The target was a DUF503 domain-containing protein.

Target sequence: MTIGFCLLELYLPESGSLKGKRSILEGLTKRVRNKFNISISELSDNDLWQKAVLGVAIVCNDSRHANQVLSKVVDLVQKDHRVHLVDYSLEMI

Starting binder, a nanobody numbered sequentially along its chain: QVQLVESGGGLVQAGGSLRLSCAASRRGSKLISVAWFRQAPGKEREFVAKINILTDVQTYGDSVKGRFTISRDNAEYLVYLQMDSLKPEDTAVYYCAALFRRYVGGKREYDLYWGQGTQVTVSS

Computed backbone of the complex, before any changes:
């Protein structure tokens, strides 16, 4: 049994407000959930509407599969031009 | 000190090509991403292309996908926008925007800088 875990640190220079940030992140997380069998949630809750941290998790029997899926999630997140990936980490537990 | 210099704009006939350059650097900071935007008179600013320096992932606006290519020169802090098959509708001022990361008191800070813009005119 393998748990794959990915942290994504994001910068959102065009969000304009906390409401704008939430709208961008809700759309992004919905797209990720629609394409992959994973759990995704915003882990940060701060006053800065230009920053966010997303957590992504997958449970499976194959660490190579978990890594491949999480890597594709990282790629998909970067396709949203309103979102800048500024750091990320991948870990298998 | 920030240095963000755009170049390569000009006049070109429809069907032609141009290459824009963005030289983006900031002392004591790491370049994270570079994006191109454009704005035509009377229109809202439009996203054109982005490259993430950390991952080399490229993103394009729908109106330019397949015609424009964003790339970088690792050795010179240069980001290019190759614009092929240009149309009169591509006429606009093109802006480079660069995202930098720096440390202030041990904390990560992010700053987005915009260039002054370079005019691209595509004649029919």
């Amino acid at each position: 049994m393998t748990i794959g875990f990915c942290l994504l640190e994001l910068y959102l220079p065009e969000s304009g407000s906390l409401k704008g940030k939430r709208s961008i992140l809700e759309g992004l997380t919905k797209r990720v959930r629609n394409k992959f069998n994973i759990s995704i949630s915003e882990l940060s809750d701060n006053d800065l509407w230009q920053k966010a941290v997303l957590g992504v998790a997958i449970v499976c029997n194959d660490s190579r599969h978990a890594n491949q899926v999480l890597s594709k999630v990282v790629d998909l997140v970067q396709k949203d031009h309103r979102v800048h990936l500024v750091d990320y980490s991948l870990e298998m537990i | 000190q920030v240095q963000l210099v755009e170049s390569g704009g000009g006049l070109v006939q429809a069907g032609g090509s141009l290459r824009l350059s963005c030289a983006a650097s900031r002392r004591g900071s790491k370049l994270i991403s570079v994006a191109w935007f454009r704005q035509a008179p009377g229109k809202e600013r439009e996203f054109v292309a982005k490259i993430n320096i950390l991952t080399d992932v490229q993103t394009y606006g729908d109106s330019v996908k397949g015609r424009f290519t964003i790339s970088r020169d690792n050795a010179e802090y240069l980001v290019y926008l190759q614009m092929d098959s240009l149309k009169p509708e591509d006429t606009a001022v093109y802006y480079c925007a660069a995202l930098f990361r720096r440390y202030v008191g041990g904390k990560r800070e992010y700053d987005l800088y915009w260039g002054q813009g370079t005019q691209v005119t595509v004649s029919s």

All structures and binding outcomes described here were predicted from models of the binder with its target, and none was measured.

## Mutant 1: position 54

The first mutation changed leucine 54 to tryptophan in the binder's CDR2, where the leucine lay against target Val86. It rendered the binder neither more nor less potent in predicted binding, and the starting design was kept. Trp54 spread along the target strand from Leu85 to Tyr88 and formed a hydrogen bond to the Leu85 backbone, while binder Tyr110 lost its hydrogen bond to target Glu9. The site apparently had room for a large ring without rewarding it.

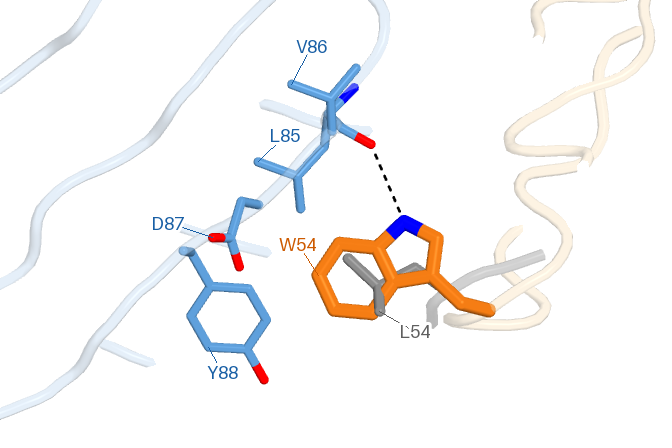
Leucine 54 to tryptophan beside target Leu85 to Tyr88, with the old side chain in gray, the new one in orange and target residues in blue. Only one of the repeated predictions is pictured each time, with dashes for its possible hydrogen bonds; a bond that most other predictions lack is treated as absent in the text.

## Mutant 2: position 54

The same contact with target Val86 was at stake when leucine 54 was changed to glycine. Modelled against the target, this variant showed a large loss in affinity and was set aside. No reliable binding pose emerged. Since glycine has no side chain and makes the backbone more flexible, it may have both uncovered the target strand and loosened CDR2.

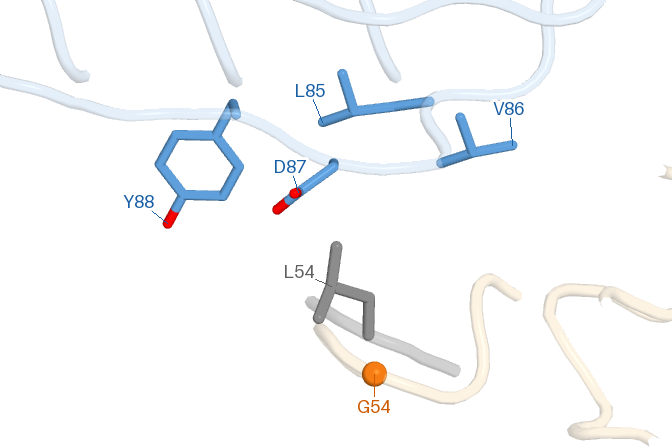
Leucine 54 to glycine, shown with target Leu85, Val86, Asp87 and Tyr88.

## Mutant 3: position 50

Lysine 50, a CDR2 residue hydrogen-bonded to the backbone of target Asp80 and Val83, was changed to leucine. Computationally, this binder bound very unfavorably compared with the starting design, which remained in place. The complex could not be modelled with confidence. A lysine amino group can donate hydrogen bonds to several backbone carbonyls at once, whereas leucine donates none from its side chain, so an anchor to this target loop was probably lost.

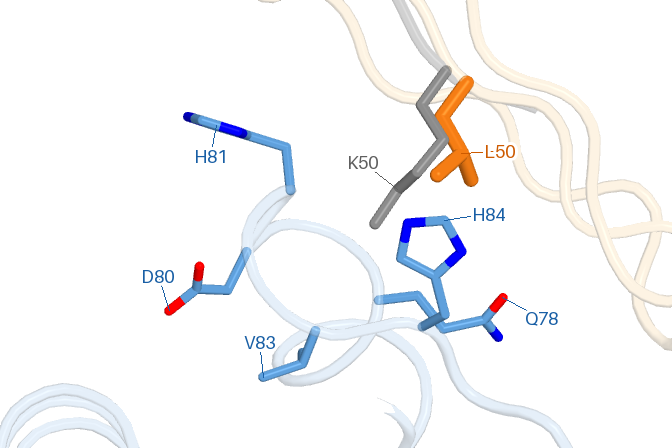
Lysine 50 to leucine, shown with target Gln78, Asp80, His81, Val83 and His84.

## Mutant 4: positions 57 and 110

This mutant combined valine 57 to phenylalanine in CDR2 with tyrosine 110 to methionine in CDR3. The valine had touched target Gln78, and the tyrosine had hydrogen-bonded to target Glu9 while contacting Tyr11, Lys51 and Val86. The variant was expected to bind far more strongly than the starting design and became the best design so far.

Phe57 lay across Asp75, Gln78 and Lys79 of the target helix, while Met110 retained only the contacts with target Tyr11 and Val86. Binder Lys50 gained a hydrogen bond to the target His81 backbone, and binder Arg108 settled against target Glu9. A broad ring can cover the carbon-rich parts of polar side chains, which plausibly helped at the helix, but this comparison could not divide the credit between the mutations.

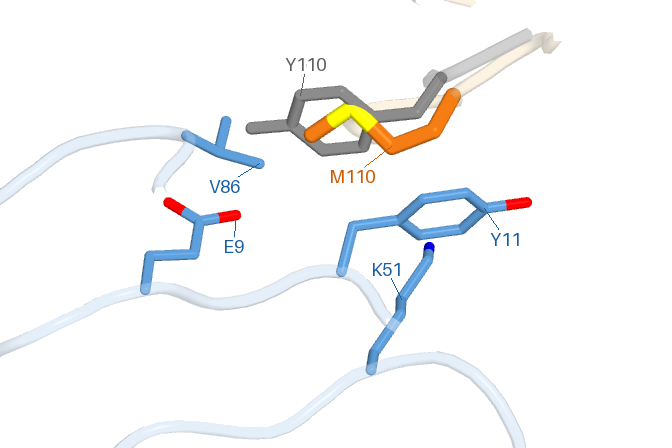
Tyrosine 110 to methionine, shown with target Glu9, Tyr11, Lys51 and Val86.

## Mutant 5: position 52

With Phe57 and Met110 carried forward, asparagine 52 was changed to aspartate. This CDR2 residue had formed a hydrogen bond to the target Leu85 backbone. The mutation left predicted potency about the same and was not adopted. Asp52 preserved that bond, while binder Lys50 exchanged its bonds to the target backbone at Asp80 and His81 for one at Gln78. Similar length and a retained hydrogen bond probably made the two residues interchangeable.

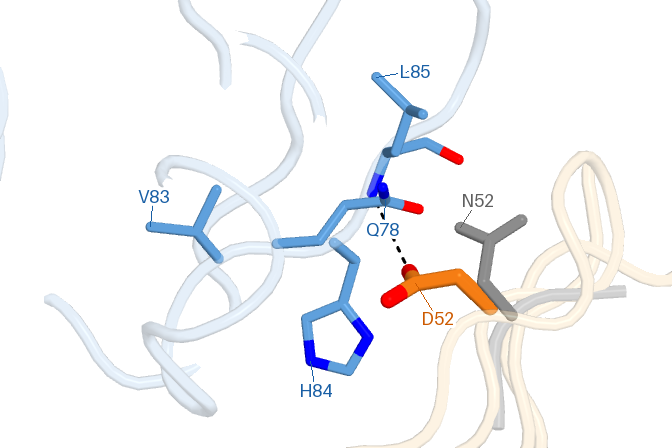
Asparagine 52 to aspartate, shown with target Gln78, Val83, His84 and Leu85.

## Mutant 6: positions 54 and 59

Two CDR2 mutations came together, leucine 54 to serine and threonine 59 to aspartate. In the best design so far, the leucine rested against target Asp87 and Tyr88, and the threonine hydrogen-bonded to the target Gln78 backbone and touched Lys79 and His81. The computed result was a large loss in affinity, and both mutations were discarded. The model gave no dependable pose. Shrinking residue 54 echoed the glycine result, but placing a carboxylate near target backbone carbonyls could also have been responsible.

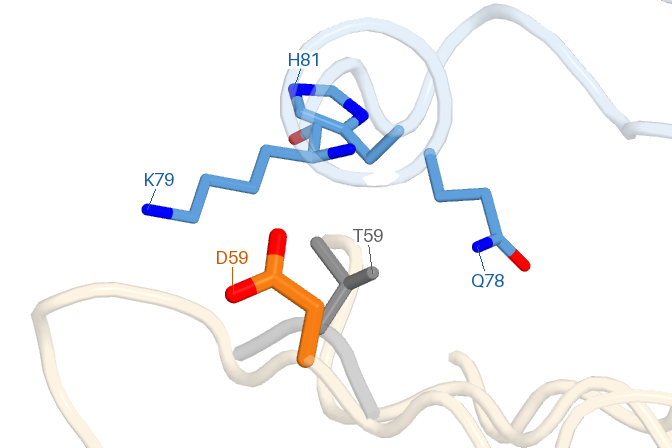
Threonine 59 to aspartate, shown with target Gln78, Lys79 and His81.

## Mutant 7: positions 33 and 57

Serine 33 to threonine in CDR1 was paired with phenylalanine 57 to serine. The original serine had hydrogen-bonded to target His84, and the phenylalanine had covered target Asp75, Gln78 and Lys79. In the calculations, this binder compared very unfavorably with the best design so far and was dropped. Thr33 only grazed target His84 and Leu85, and Ser57 reached Gln78 alone. Although binder Lys50 picked up a hydrogen bond to His84, the loss of the serine's bond, the reduced helix coverage or both probably outweighed it.

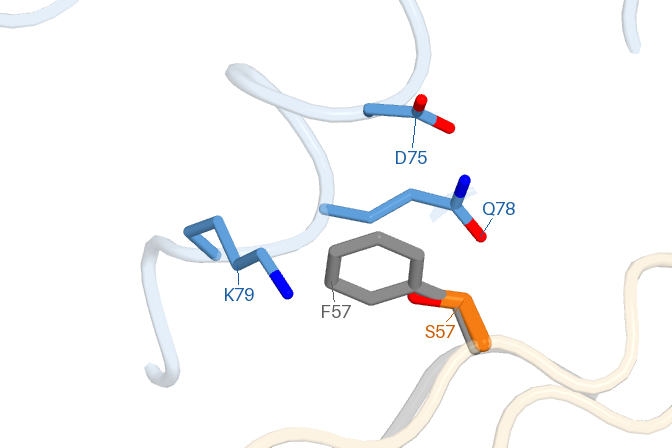
Phenylalanine 57 to serine, shown with target Asp75, Gln78 and Lys79.

## Mutant 8: position 52

Asparagine 52, whose contact was the hydrogen bond to the target Leu85 backbone, was next changed to glutamine. The variant was predicted to bind more strongly than the best design so far, and took its place. Gln52 kept the bond and also fitted against target Gln78, His84 and Leu85, although binder Lys50 lost its bond to the target His81 backbone. The extra methylene group seemed to fill space between the target's helix and strand while preserving the amide chemistry.

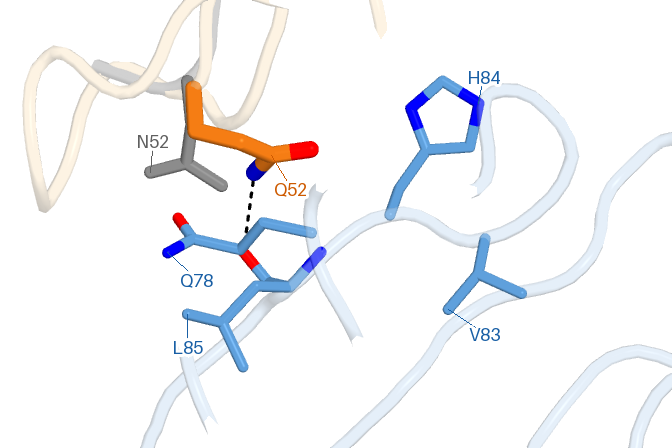
Asparagine 52 to glutamine, shown with target Gln78, Val83, His84 and Leu85.

## Mutant 9: position 57

In the design now carrying Gln52, phenylalanine 57 was returned to valine, replacing the ring that spanned target Asp75, Gln78 and Lys79. This rendered the binder less potent in the model, so the phenylalanine stayed. Val57 touched Gln78 and Lys79 but fell short of Asp75, and other contacts shifted in both directions. As a single mutation, it showed that Phe57 contributed in its own right, most likely by covering more of the helix.

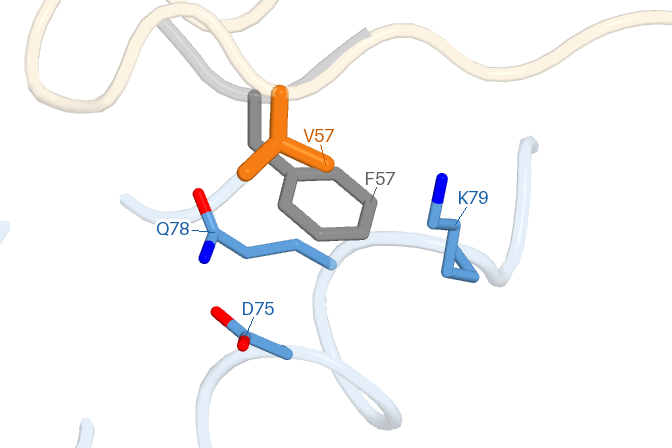
Phenylalanine 57 to valine, shown with target Asp75, Gln78 and Lys79.

## Mutant 10: position 33

Serine 33 to alanine removed the hydroxyl that hydrogen-bonded to target His84. Assessed against the target, the variant showed a predicted loss in affinity and was not retained. Ala33 made only slight contact with the histidine. Binder Lys50 gained a hydrogen bond to His84 but lost the one to the target Asp80 backbone, a rearrangement that apparently did not make up for the missing hydroxyl.

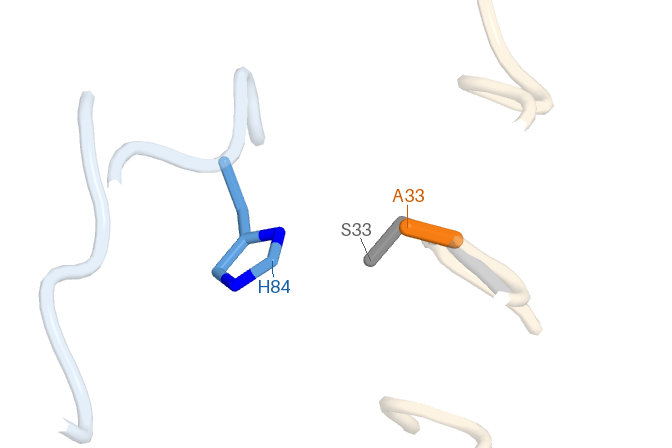
Serine 33 to alanine, shown with target His84.

## Mutant 11: position 112

In CDR3, leucine 112, which rested against target Pro13, was changed to tyrosine. Computationally, this binder bound favorably compared with the best design so far, and the mutation was carried forward. Tyr112 contacted both Pro13 and target His84. Binder Lys50 also came against His84, and binder Arg108 gained a salt bridge with target Asp87. Aromatic rings pair well with proline and histidine, so the larger, flatter side chain probably suited this surface better.

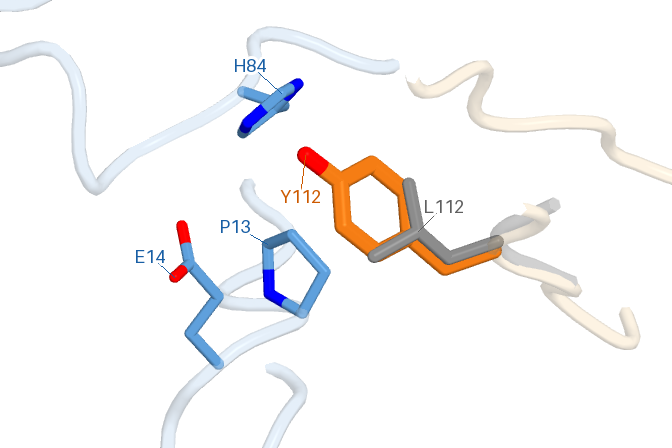
Leucine 112 to tyrosine, shown with target Pro13, Glu14 and His84.

## Mutant 12: position 33

Serine 33, still hydrogen-bonded to target His84, was again changed to alanine, now in the presence of Tyr112. The variant was expected to bind more weakly than the best design so far, and the serine was kept. Ala33 sat against His84 without a hydrogen bond, and binder Tyr112 lost contact with that residue. The same result in two backgrounds suggested that nonpolar contact could not replace the serine's bond.

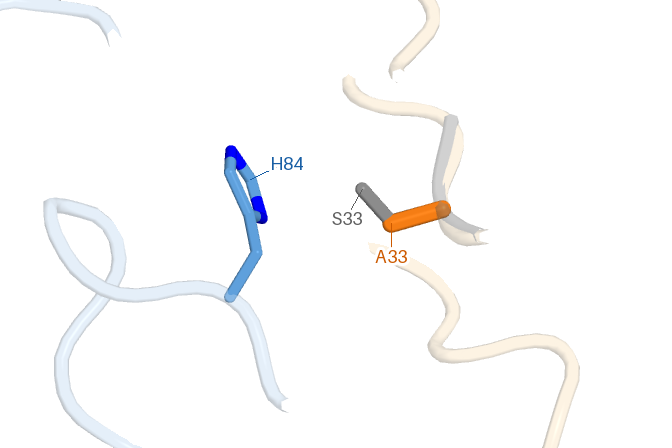
Serine 33 to alanine in the Tyr112 background, shown with target His84.

## Mutant 13: position 52

Glutamine 52 was changed to lysine. The glutamine had contacted target Gln78, His84 and Leu85 and hydrogen-bonded to the Leu85 backbone. The mutation made the binder far less potent by prediction and was rejected. No trustworthy pose was obtained, leaving the cause uncertain. Asparagine, aspartate and glutamine all have a side-chain oxygen that can accept a hydrogen bond, whereas lysine lacks one, is longer and would add a positive charge near binder Lys50.

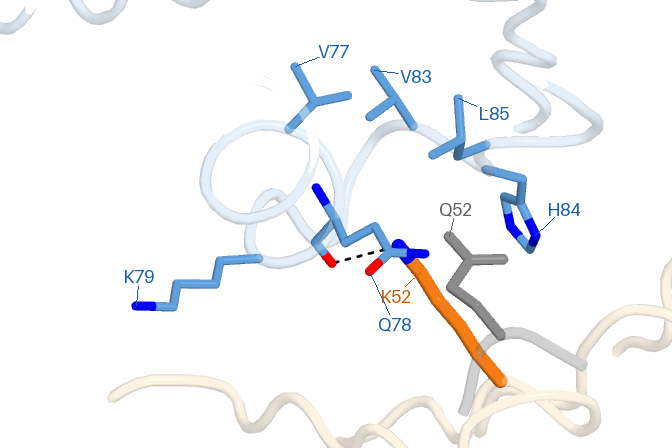
Glutamine 52 to lysine, shown with target Val77, Gln78, Lys79, Val83, His84 and Leu85.

## Mutant 14: positions 57 and 110

Phenylalanine 57 to aspartate was combined with methionine 110 to tyrosine. The phenylalanine had covered target Asp75, Gln78 and Lys79, and the methionine had touched target Tyr11 and Val86. Modelled against the target, the pair gave a loss in affinity, and neither was adopted.

Asp57 touched Gln78 and formed a salt bridge with Lys79, but also approached the like-charged Asp75. Tyr110 recovered its original contacts, including the hydrogen bond to target Glu9. Loss of the ring and repulsion from Asp75 offered a plausible explanation, though the effect of residue 110 could not be separated.

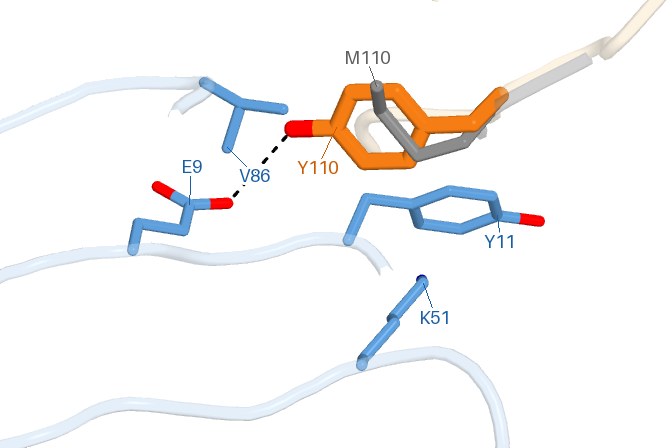
Methionine 110 to tyrosine, shown with target Glu9, Tyr11, Lys51 and Val86.

## Mutant 15: positions 55 and 112

Threonine 55 to serine in CDR2 accompanied tyrosine 112 to glutamate. The threonine had both touched and hydrogen-bonded to target Gln78, while the tyrosine had contacted target Pro13 and His84. This binder was computed to bind far less favorably than the best design so far, which stood unchanged.

Ser55 kept only the hydrogen bond, Glu112 touched only Pro13, and binder Arg45 lost its salt bridge with target Glu14. Replacing a ring with a negative charge near Glu14 may have been costly, but so may the removal of the threonine methyl group.

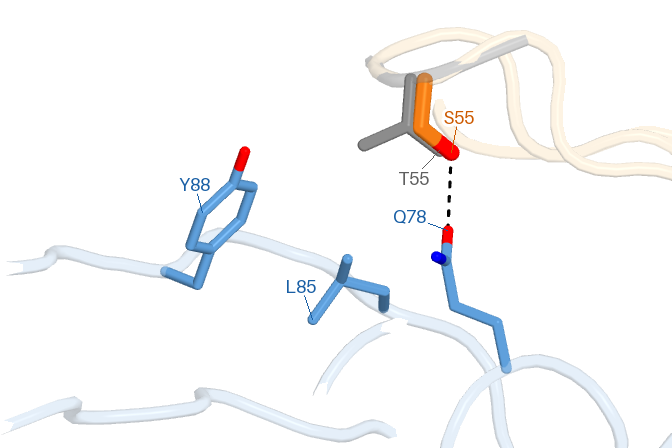
Threonine 55 to serine, shown with target Gln78, Leu85 and Tyr88.

## Mutant 16: position 112

Tyrosine 112 to alanine removed the ring lying against target Pro13 and His84. The variant was predicted to bind far more weakly than the best design so far and was abandoned. Ala112 made no persistent contact with the target. The order of tyrosine, then leucine, then alanine suggested that this position needed enough bulk to reach the target surface.

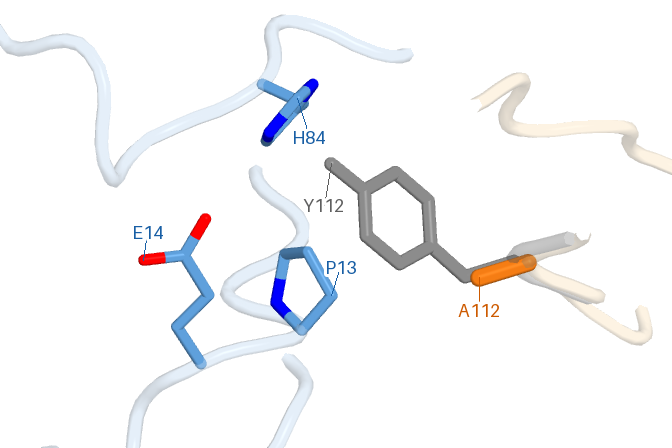
Tyrosine 112 to alanine, shown with target Pro13, Glu14 and His84.

## Mutant 17: position 99

Leucine 99, a CDR3 residue touching target Tyr11 and His84, was changed to valine. This rendered the binder neither more nor less potent in the model, and the leucine was retained. Val99 kept both contacts, so a smaller hydrophobic residue apparently sufficed. Binder Lys50 and Tyr112 lost contact with His84 but gained hydrogen bonds to the target's Gln78 backbone and Glu14, respectively, which may have compensated.

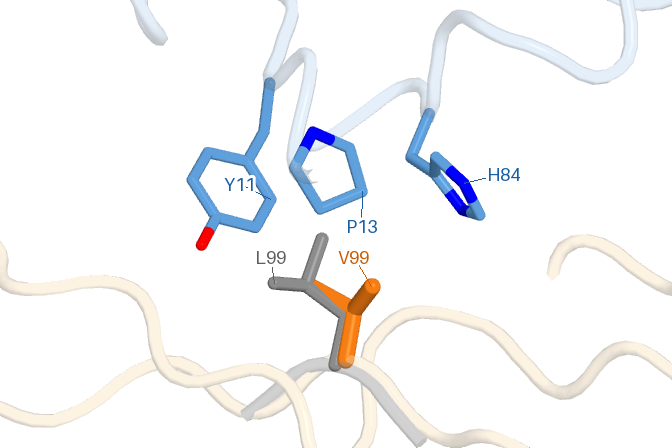
Leucine 99 to valine, shown with target Tyr11, Pro13 and His84.

## The final design

The best design overall was mutant 11, which carried asparagine 52 to glutamine, valine 57 to phenylalanine, tyrosine 110 to methionine and leucine 112 to tyrosine. Its interface was modelled with confidence, and its predicted binding was far better than that of the starting design.

Final sequence: QVQLVESGGGLVQAGGSLRLSCAASRRGSKLISVAWFRQAPGKEREFVAKIQILTDFQTYGDSVKGRFTISRDNAEYLVYLQMDSLKPEDTAVYYCAALFRRYVGGKREMDYYWGQGTQVTVSS

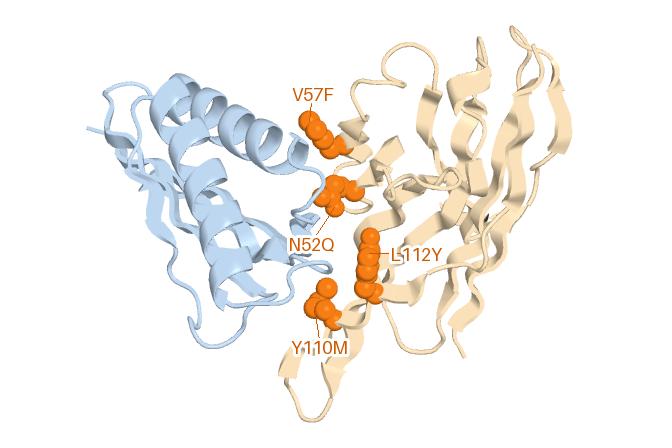
The final complex, with the target in pale blue, the binder in pale orange and the side chains that differ from the start as orange spheres.

## What the target wanted from a binder

The predictions favored a polar core of binder residues: Lys50 bonding to the target backbone at Asp80 and Val83, Ser33 bonding to target His84, and Gln52 reaching the target Leu85 backbone while filling the adjacent space. Around this core they favored aromatic rings, with Phe57 over the target helix and Tyr112 against target Pro13 and His84. Binder position 54 appeared to need bulk, supplied equally well by leucine or tryptophan, and position 99 accepted leucine or valine.

Other preferences were less certain. Binder Thr55 and Thr59 hydrogen-bonded to target Gln78, and Met110 covered target Tyr11 and Val86, but none was changed alone. The salt bridges from binder Arg45 to target Glu14 and from Arg108 to target Glu9 and Asp87 were never probed by mutating the arginines.

The predictions argued against alanine at binder position 33, leucine at 50, lysine at 52 and small side chains at 54, 57 and 112. Acidic residues at 57, 59 and 112 were also suspect, though each appeared only alongside another mutation. Overall, the models favored preserving the central hydrogen bonds while extending close contact over the helix and around His84.